Q: The target is the ferric uptake regulation protein from Thioalkalivibrio: MTSTAHSHSPADIDQALADAERVCTRRGARLTEQRRRILEQILRTDGVIKAYDLIHALSSDDHSIKPPTVYRTLAFLLEQGLIHRIESLNGFVACSHPGERHESALMICDGCGQITEFHTPEPATQALEAQATAQGFAIDSRMVELHGHCADCRNA

The starting minibinder is: VSIEEEVDELARRLGRNRGNRRAARALWRLMRRDDEAWDALFEFVRKLGEDGDSWFFSLLRYR

Co-folded model of the target and the binder:
């Protein structure tokens, strides 16, 4: 199981963007310059970023991005598996392992906002599926968001 | 009937009832076909205020 904090150095951001471009190309899609700029802004954000924050951050220079384009791009980035939507916070984080077919779980620190991603362990997935099957329920989608406190915030 | 009017009609049917799967799928077919549909949909999202993002992103499951 791999867990990754959602905070990046500049070199890690360049690598993540290169990885994202390879994922898009493999899927027959294109990481255009505008899509790249939005993904880069998400990668530069410690913690979650909301659509409004992206619009605000990207409308302050000569190459401002219009709000509908931000929404369209977020839909694209979600479709390509390059970002995750955090339902409980109505926001987004970059995916730590783009291009891999996996179900992610997120740990969200309510003290500092740190977000850690990990692959949902297969025994946990199987337990949920067994419970749903026992009730005749078909699972169409699943999102695991864990709210709590990281080691540092637990002791504050 | 303009793309703008079609999007607005479908979005209005979806309103606060995002469970209208037929309307949601029709909307996403328009969104894939026409760039003007994105402008129209954003205007609807903007009018919803604070609820707009949750409404919009919940509809992605019907693409």
């Amino acid at each position: 199981m791999t867990s990754t904090a959602h905070s990046h150095s500049p070199a890690d951001i360049d690598q993540a963007l290169a990885d994202a471009e390879r994922v898009c190309t493999r899927r027959g899609a294109r990481l255009t310059e505008q899509r790249r700029r939005i993904l880069e802004q998400i990668l530069r954000t410690d913690g979650v970023i909301k659509a409004y924050d992206l619009i605000h951050a990207l409308s302050s220079d000569d190459h401002s991005i219009k709000p509908p384009t931000v929404y369209r791009t977020l839909a694209f980035l979600l479709e390509q598996g390059l970002i995750h939507r955090i339902e409980s916070l109505n926001g987004f984080v970059a995916c730590s392992h783009p291009g891999e077919r996996h179900e992610s779980a997120l740990m969200i620190c309510d003290g500092c906002g740190q977000i850690t991603e990990f692959h949902t362990p297969e025994p946990a997935t199987q337990a949920l599926e067994a419970q749903a099957t026992a009730q005749g329920f078909a699972i169409d989608s699943r999102m695991v968001e864990l709210h709590g406190h990281c080691a540092d915030c637990r002791n504050a | 009937v303009s793309i703008e009017e079609e999007v607005d009609e479908l979005a209005r049917r979806l309103g606060r009832n995002r469970g209208n799967r037929r309307a949601a799928r029709a909307l996403w077919r328009l969104m894939r076909r026409d760039d003007e549909a994105w402008d129209a949909l954003f205007e609807f999202v903007r009018k919803l205020g604070e609820d707009g993002d949750s409404w919009f992103f919940s509809l992605l499951r019907y693409r």

A: Every structure here is modeled, and every outcome is a prediction from the modeled interface rather than a measurement.

Q: What do D34Y, in a binder loop, and S54R, in helix 4, do together?

A: The mutant is predicted to bind more tightly and becomes the running best. Position 34 has no lasting target contact either way. Ser54 only grazes the target's Arg85 and Asn90, whereas Arg54 lies against Asn90 and hydrogen-bonds to the Glu87 backbone. That may outweigh having Arg85's positive charge nearby, though neither mutation is tested alone.

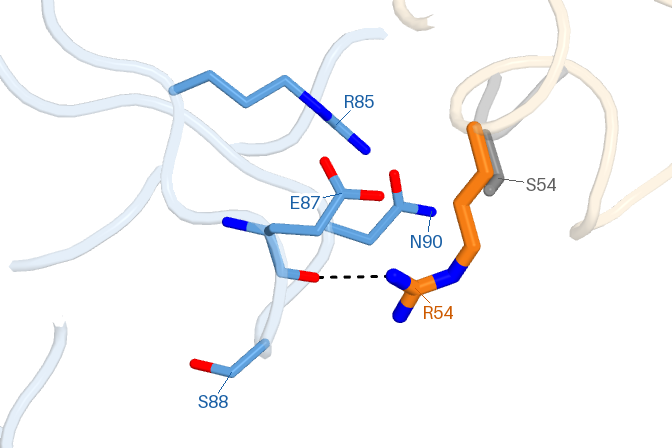
S54R near the target's Arg85, Glu87 and Asn90, with the old side chain gray, the new one orange and target residues blue. These views use one predicted model apiece and draw its polar contacts as dashes; the discussion ignores those that don't recur across predictions.

Q: What about R54E with R63Y, at the binder's tail?

A: This pair ranks worse and is dropped. Glu54 removes the like-charge pairing but loses the bond to the target's Glu87. Tyr63 hydrogen-bonds to the target's Glu79, without arginine's salt bridge there or its bond to the Ala75 backbone. The binder's Phe57 also trades Tyr71 and Leu74 for Asn90 and Gly91.

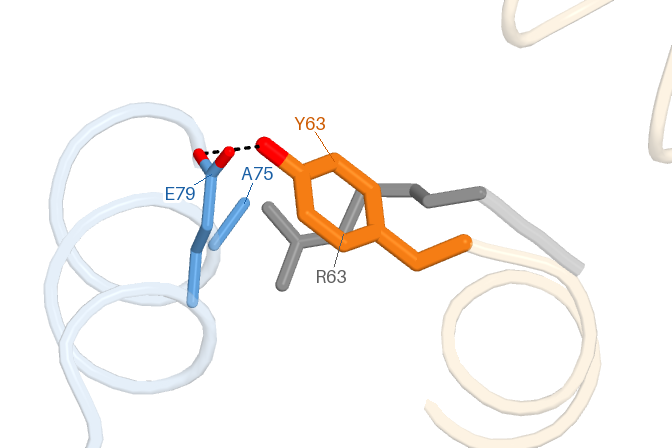
R63Y by the target's Ala75 and Glu79, with the old binder overlaid on the new pose.

Q: And R54N with L60H, both in helix 4?

A: The model finds this mutant far less likely to bind, so it is discarded. Asn54 hydrogen-bonds to the target's Arg85 but gives up Glu87 and Asn90. His60 leaves the target's Ala75 for Leu78 and Glu79, and its polar ring may suit this largely nonpolar patch poorly.

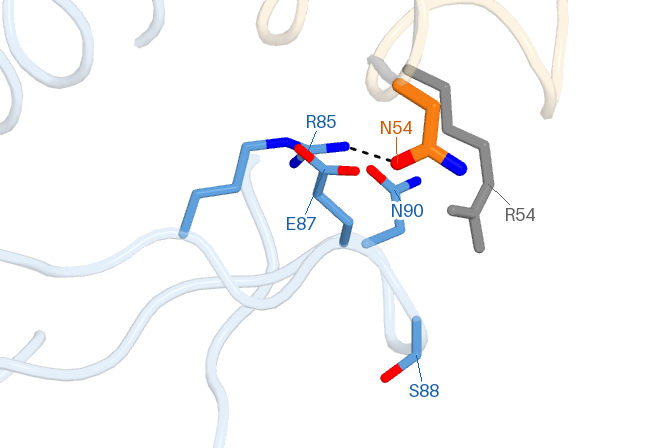
R54N near the target's Arg85, Glu87 and Asn90.

Q: How does D39A, in helix 3, fare with L60V?

A: They are expected to hurt and are not kept. Position 39 only brushes the target's Pro68 either way, and Val60 meets Ala75 as leucine does. Valine is shorter and less suited to helices, but the contacts show no cause.

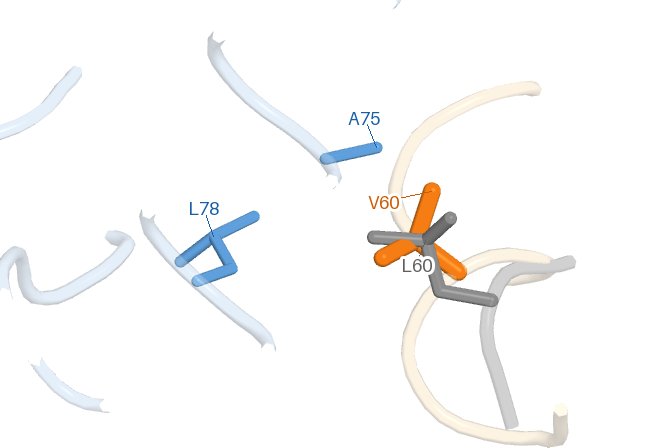
L60V beside the target's Ala75 and Leu78.

Q: What happens with F57Y, in helix 4, and R63M?

A: The mutant ranks about level, so the running best stands. Phe57 nestles among the target's Tyr71, Leu74, Leu78, Arg85 and Phe92. With the binder repositioned, Tyr57 keeps only Arg85 of these, meets Ile86, Glu87 and Asn90, and hydrogen-bonds to the Ile86 backbone. Met63 exchanges arginine's polar bonds for packing against Ala75, Leu78 and Glu79. Gains and losses may cancel.

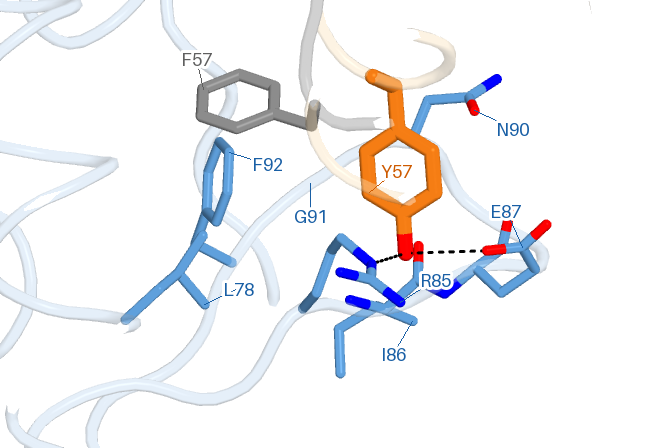
F57Y among the target's Leu78, Arg85, Ile86 and Phe92.

Q: What does D53E do in helix 4?

A: It is inferior by the score and set aside. Asp53 both touches and hydrogen-bonds to the target's Tyr71, while Glu53 only touches it. The charge is unchanged, so the extra carbon probably misplaces the carboxylate.

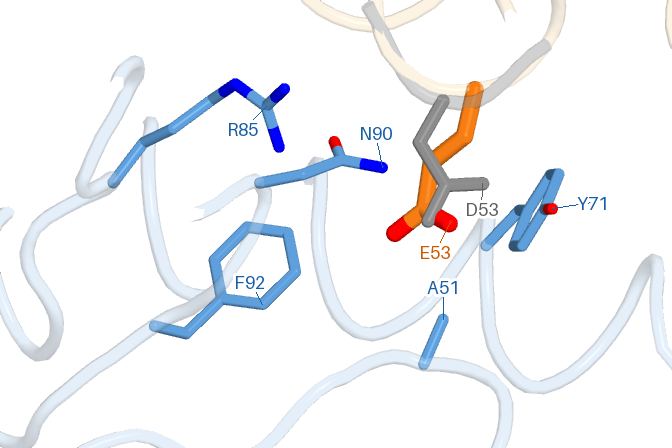
D53E near the target's Tyr71 and Asn90.

Q: What about W38Y and D39M in helix 3?

A: Predicted binding is much weaker, and both are rejected. Trp38 rests against the target's Arg72, and Asp39 skims Pro68. The mutant cannot be placed reliably, so its contacts are unknown. Losing a broad ring beside arginine could matter, but so could the methionine.

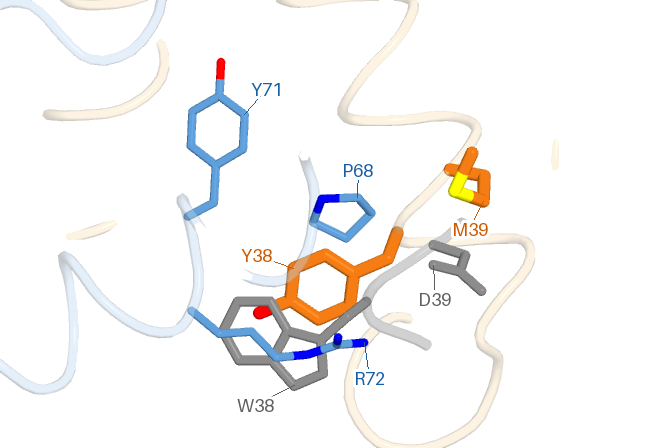
W38Y and D39M with the target's Pro68, Tyr71 and Arg72.

Q: How does L60M do alone?

A: It ranks worse, so leucine stays. Met60 reaches the target's Leu78 as well as Ala75, but the binder's Arg63 loses its bond to the Ala75 backbone. The longer chain may disturb its neighbor.

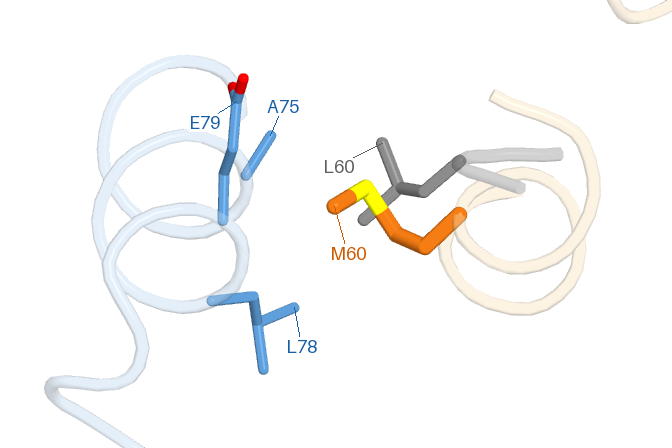
L60M by the target's Ala75, Leu78 and Glu79.

Q: And D53N with R63K?

A: The pair is predicted to bind more weakly and goes no further. Neutral Asn53 keeps the hydrogen bond to the target's Tyr71 and also touches Tyr52. Lys63 retains the Glu79 salt bridge but loses the packing there and the Ala75 bond, perhaps for want of arginine's broad tip.

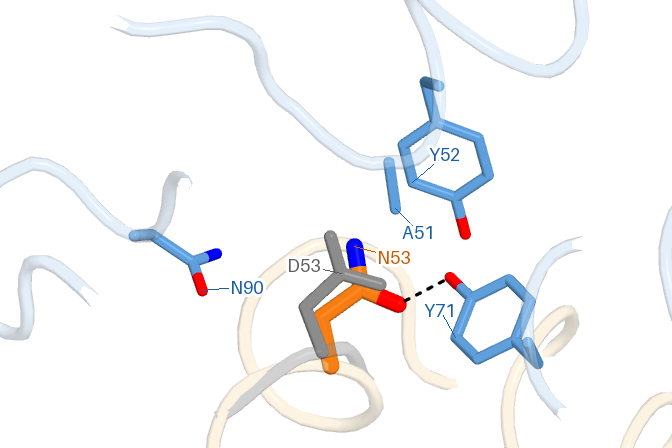
D53N near the target's Tyr52 and Tyr71.

Q: What does F57W bring?

A: It is expected to hurt, so phenylalanine remains. Trp57 touches the same target residues, but the binder's Leu60 comes away from Ala75. The bigger ring may crowd the site, despite new contacts from the binder's Trp38 to Tyr71 and Asp53 to Asn90.

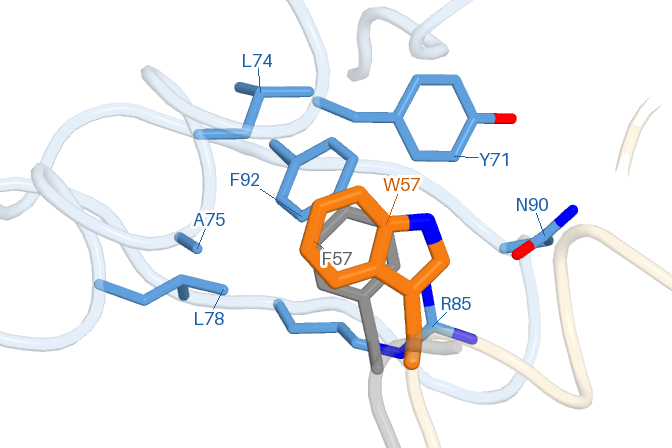
F57W among the target's Tyr71, Leu74, Leu78, Arg85 and Phe92.

Q: What about F42Y in helix 3?

A: This mutant is superior by the score and takes over as the running best. Both rings lie against the target's Pro67, Pro68 and Tyr71, and prolines pair well with aromatics. The hydroxyl shows no new bond to the target, leaving the gain unexplained.

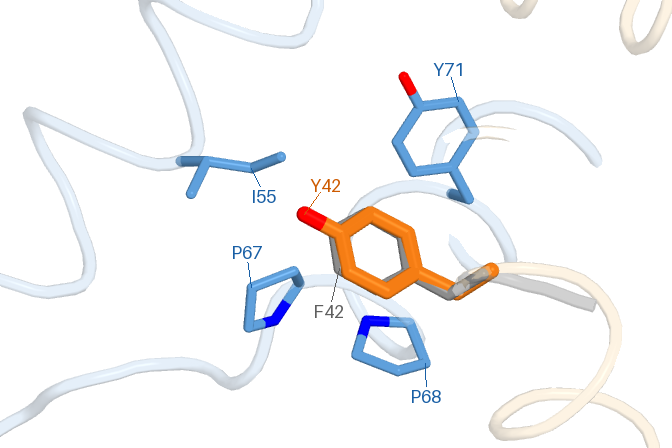
F42Y against the target's Pro67, Pro68 and Tyr71.

Q: What if D53E and L60M are combined on that design?

A: They rank far worse and are dropped. Glu53 abandons the target's Tyr71 to hydrogen-bond with the Ala51 backbone. Met60 adds no partner, since Leu60 now reaches both Ala75 and Leu78. Each mutation was unfavorable alone, and both probably contribute.

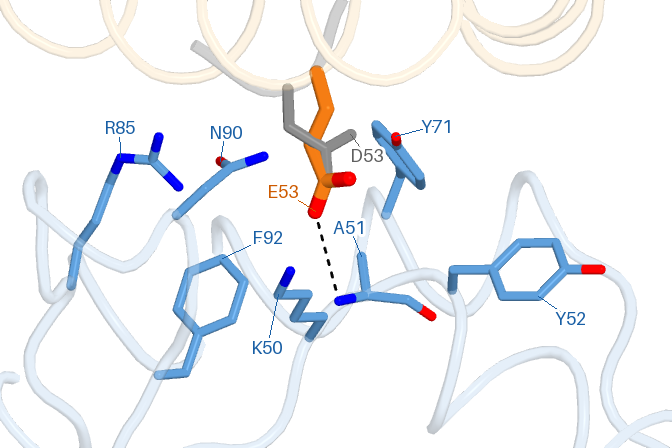
D53E near the target's Ala51 and Tyr71.

Q: How do D39N and F57Y fare?

A: By the model, this mutant is less likely to bind, and it is not kept. Asn39 grazes the target's Pro68, as aspartate does. The binder again settles differently: Tyr57 touches only Arg85 and Asn90, and Asp53 loses Tyr71. Both Tyr57 mutants leave the hydrophobic patch, suggesting it accommodates a hydroxyl poorly.

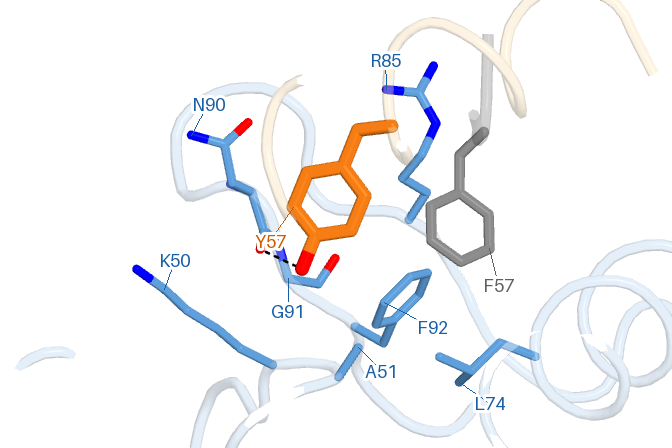
F57Y near the target's Leu74, Arg85, Asn90 and Phe92.

Q: And K47R in helix 3?

A: The prediction is essentially unchanged, and lysine stays. Both side chains are positive, and neither consistently reaches the target.

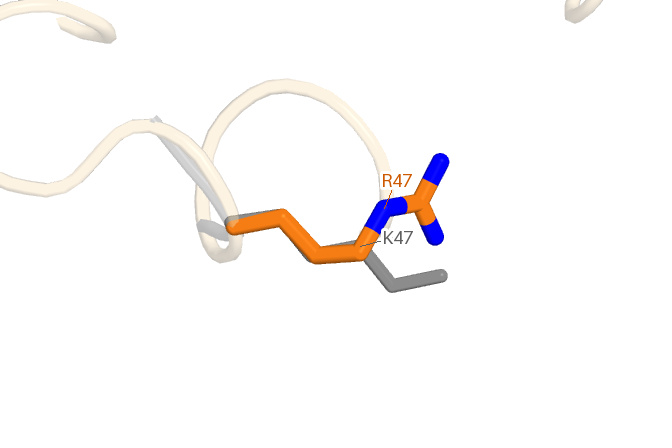
K47R, with no target residue close enough to draw.

Q: What happens with Y42F and R63K?

A: The mutant is inferior by the score, leaving the running best in place. Phe42 keeps tyrosine's partners and adds the target's Ile55, yet undoes an earlier predicted gain. Lys63 again keeps the Glu79 salt bridge without arginine's packing. Either could contribute.

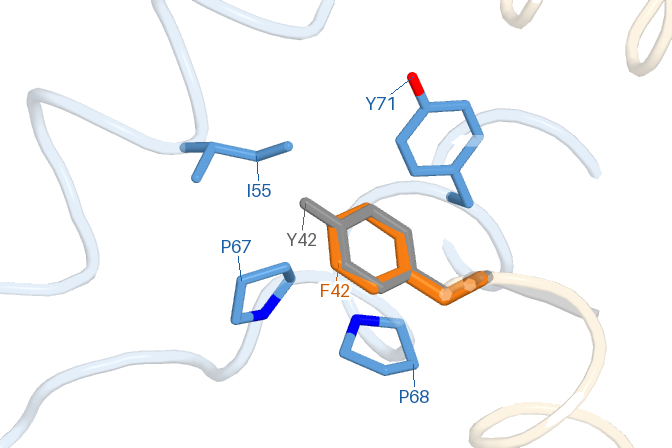
Y42F beside the target's Ile55, Pro67, Pro68 and Tyr71.

Q: What about R13I, in helix 1, with V45I, in helix 3?

A: Together they are expected to help and are carried forward. Position 13 stays clear of the target. Ile45, like valine, leans against the target's Tyr71. Its extra carbon may improve the fit, but the contacts cannot assign the credit.

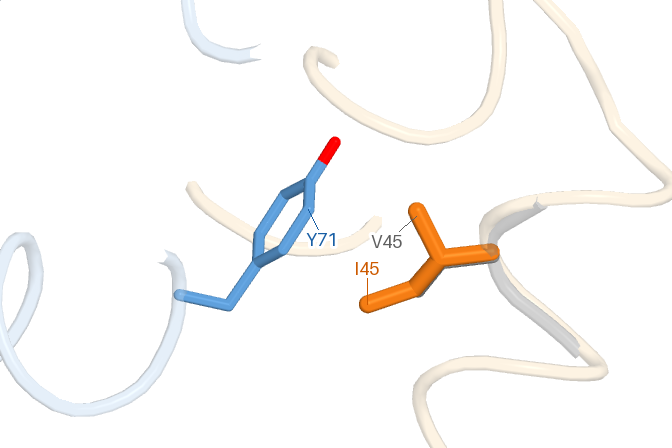
V45I beside the target's Tyr71.

Q: Which design is best overall?

A: That last mutant, carrying R13I, D34Y, F42Y, V45I and S54R, ranks far better than the start and has a confidently modeled interface. Its sequence is: VSIEEEVDELARILGRNRGNRRAARALWRLMRRYDEAWDALYEFIRKLGEDGDRWFFSLLRYR

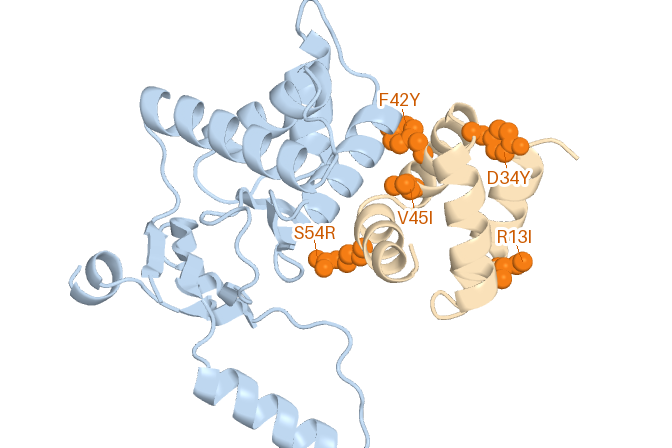
The final complex, with the target pale blue, the binder pale orange and the changed side chains as orange spheres.

Q: What does this target want from a binder?

A: The predictions favor surrounding the target's Tyr71 from helices 3 and 4, using the binder's Trp38, Tyr42, Ile45, Phe56 and Phe57, with a short Asp53 supplying a hydrogen bond. Tyr42 also covers Pro67 and Pro68. Phenylalanine at 57 suits the patch formed by Leu74, Leu78 and Phe92, and leucine at 60 suits Ala75 and Leu78.

Around that core, they favor the binder's Asp35 pairing with Arg72, Arg54 reaching the Glu87 backbone, and Arg63 engaging Glu79 and Ala75.

They disfavor glutamate at 53, tryptophan at 57 and methionine at 60. Evidence against replacing Trp38 or Arg54, or using lysine at 63, is less direct because those mutations come in pairs. Tyrosine at 57 accompanies a changed pose without predicted benefit.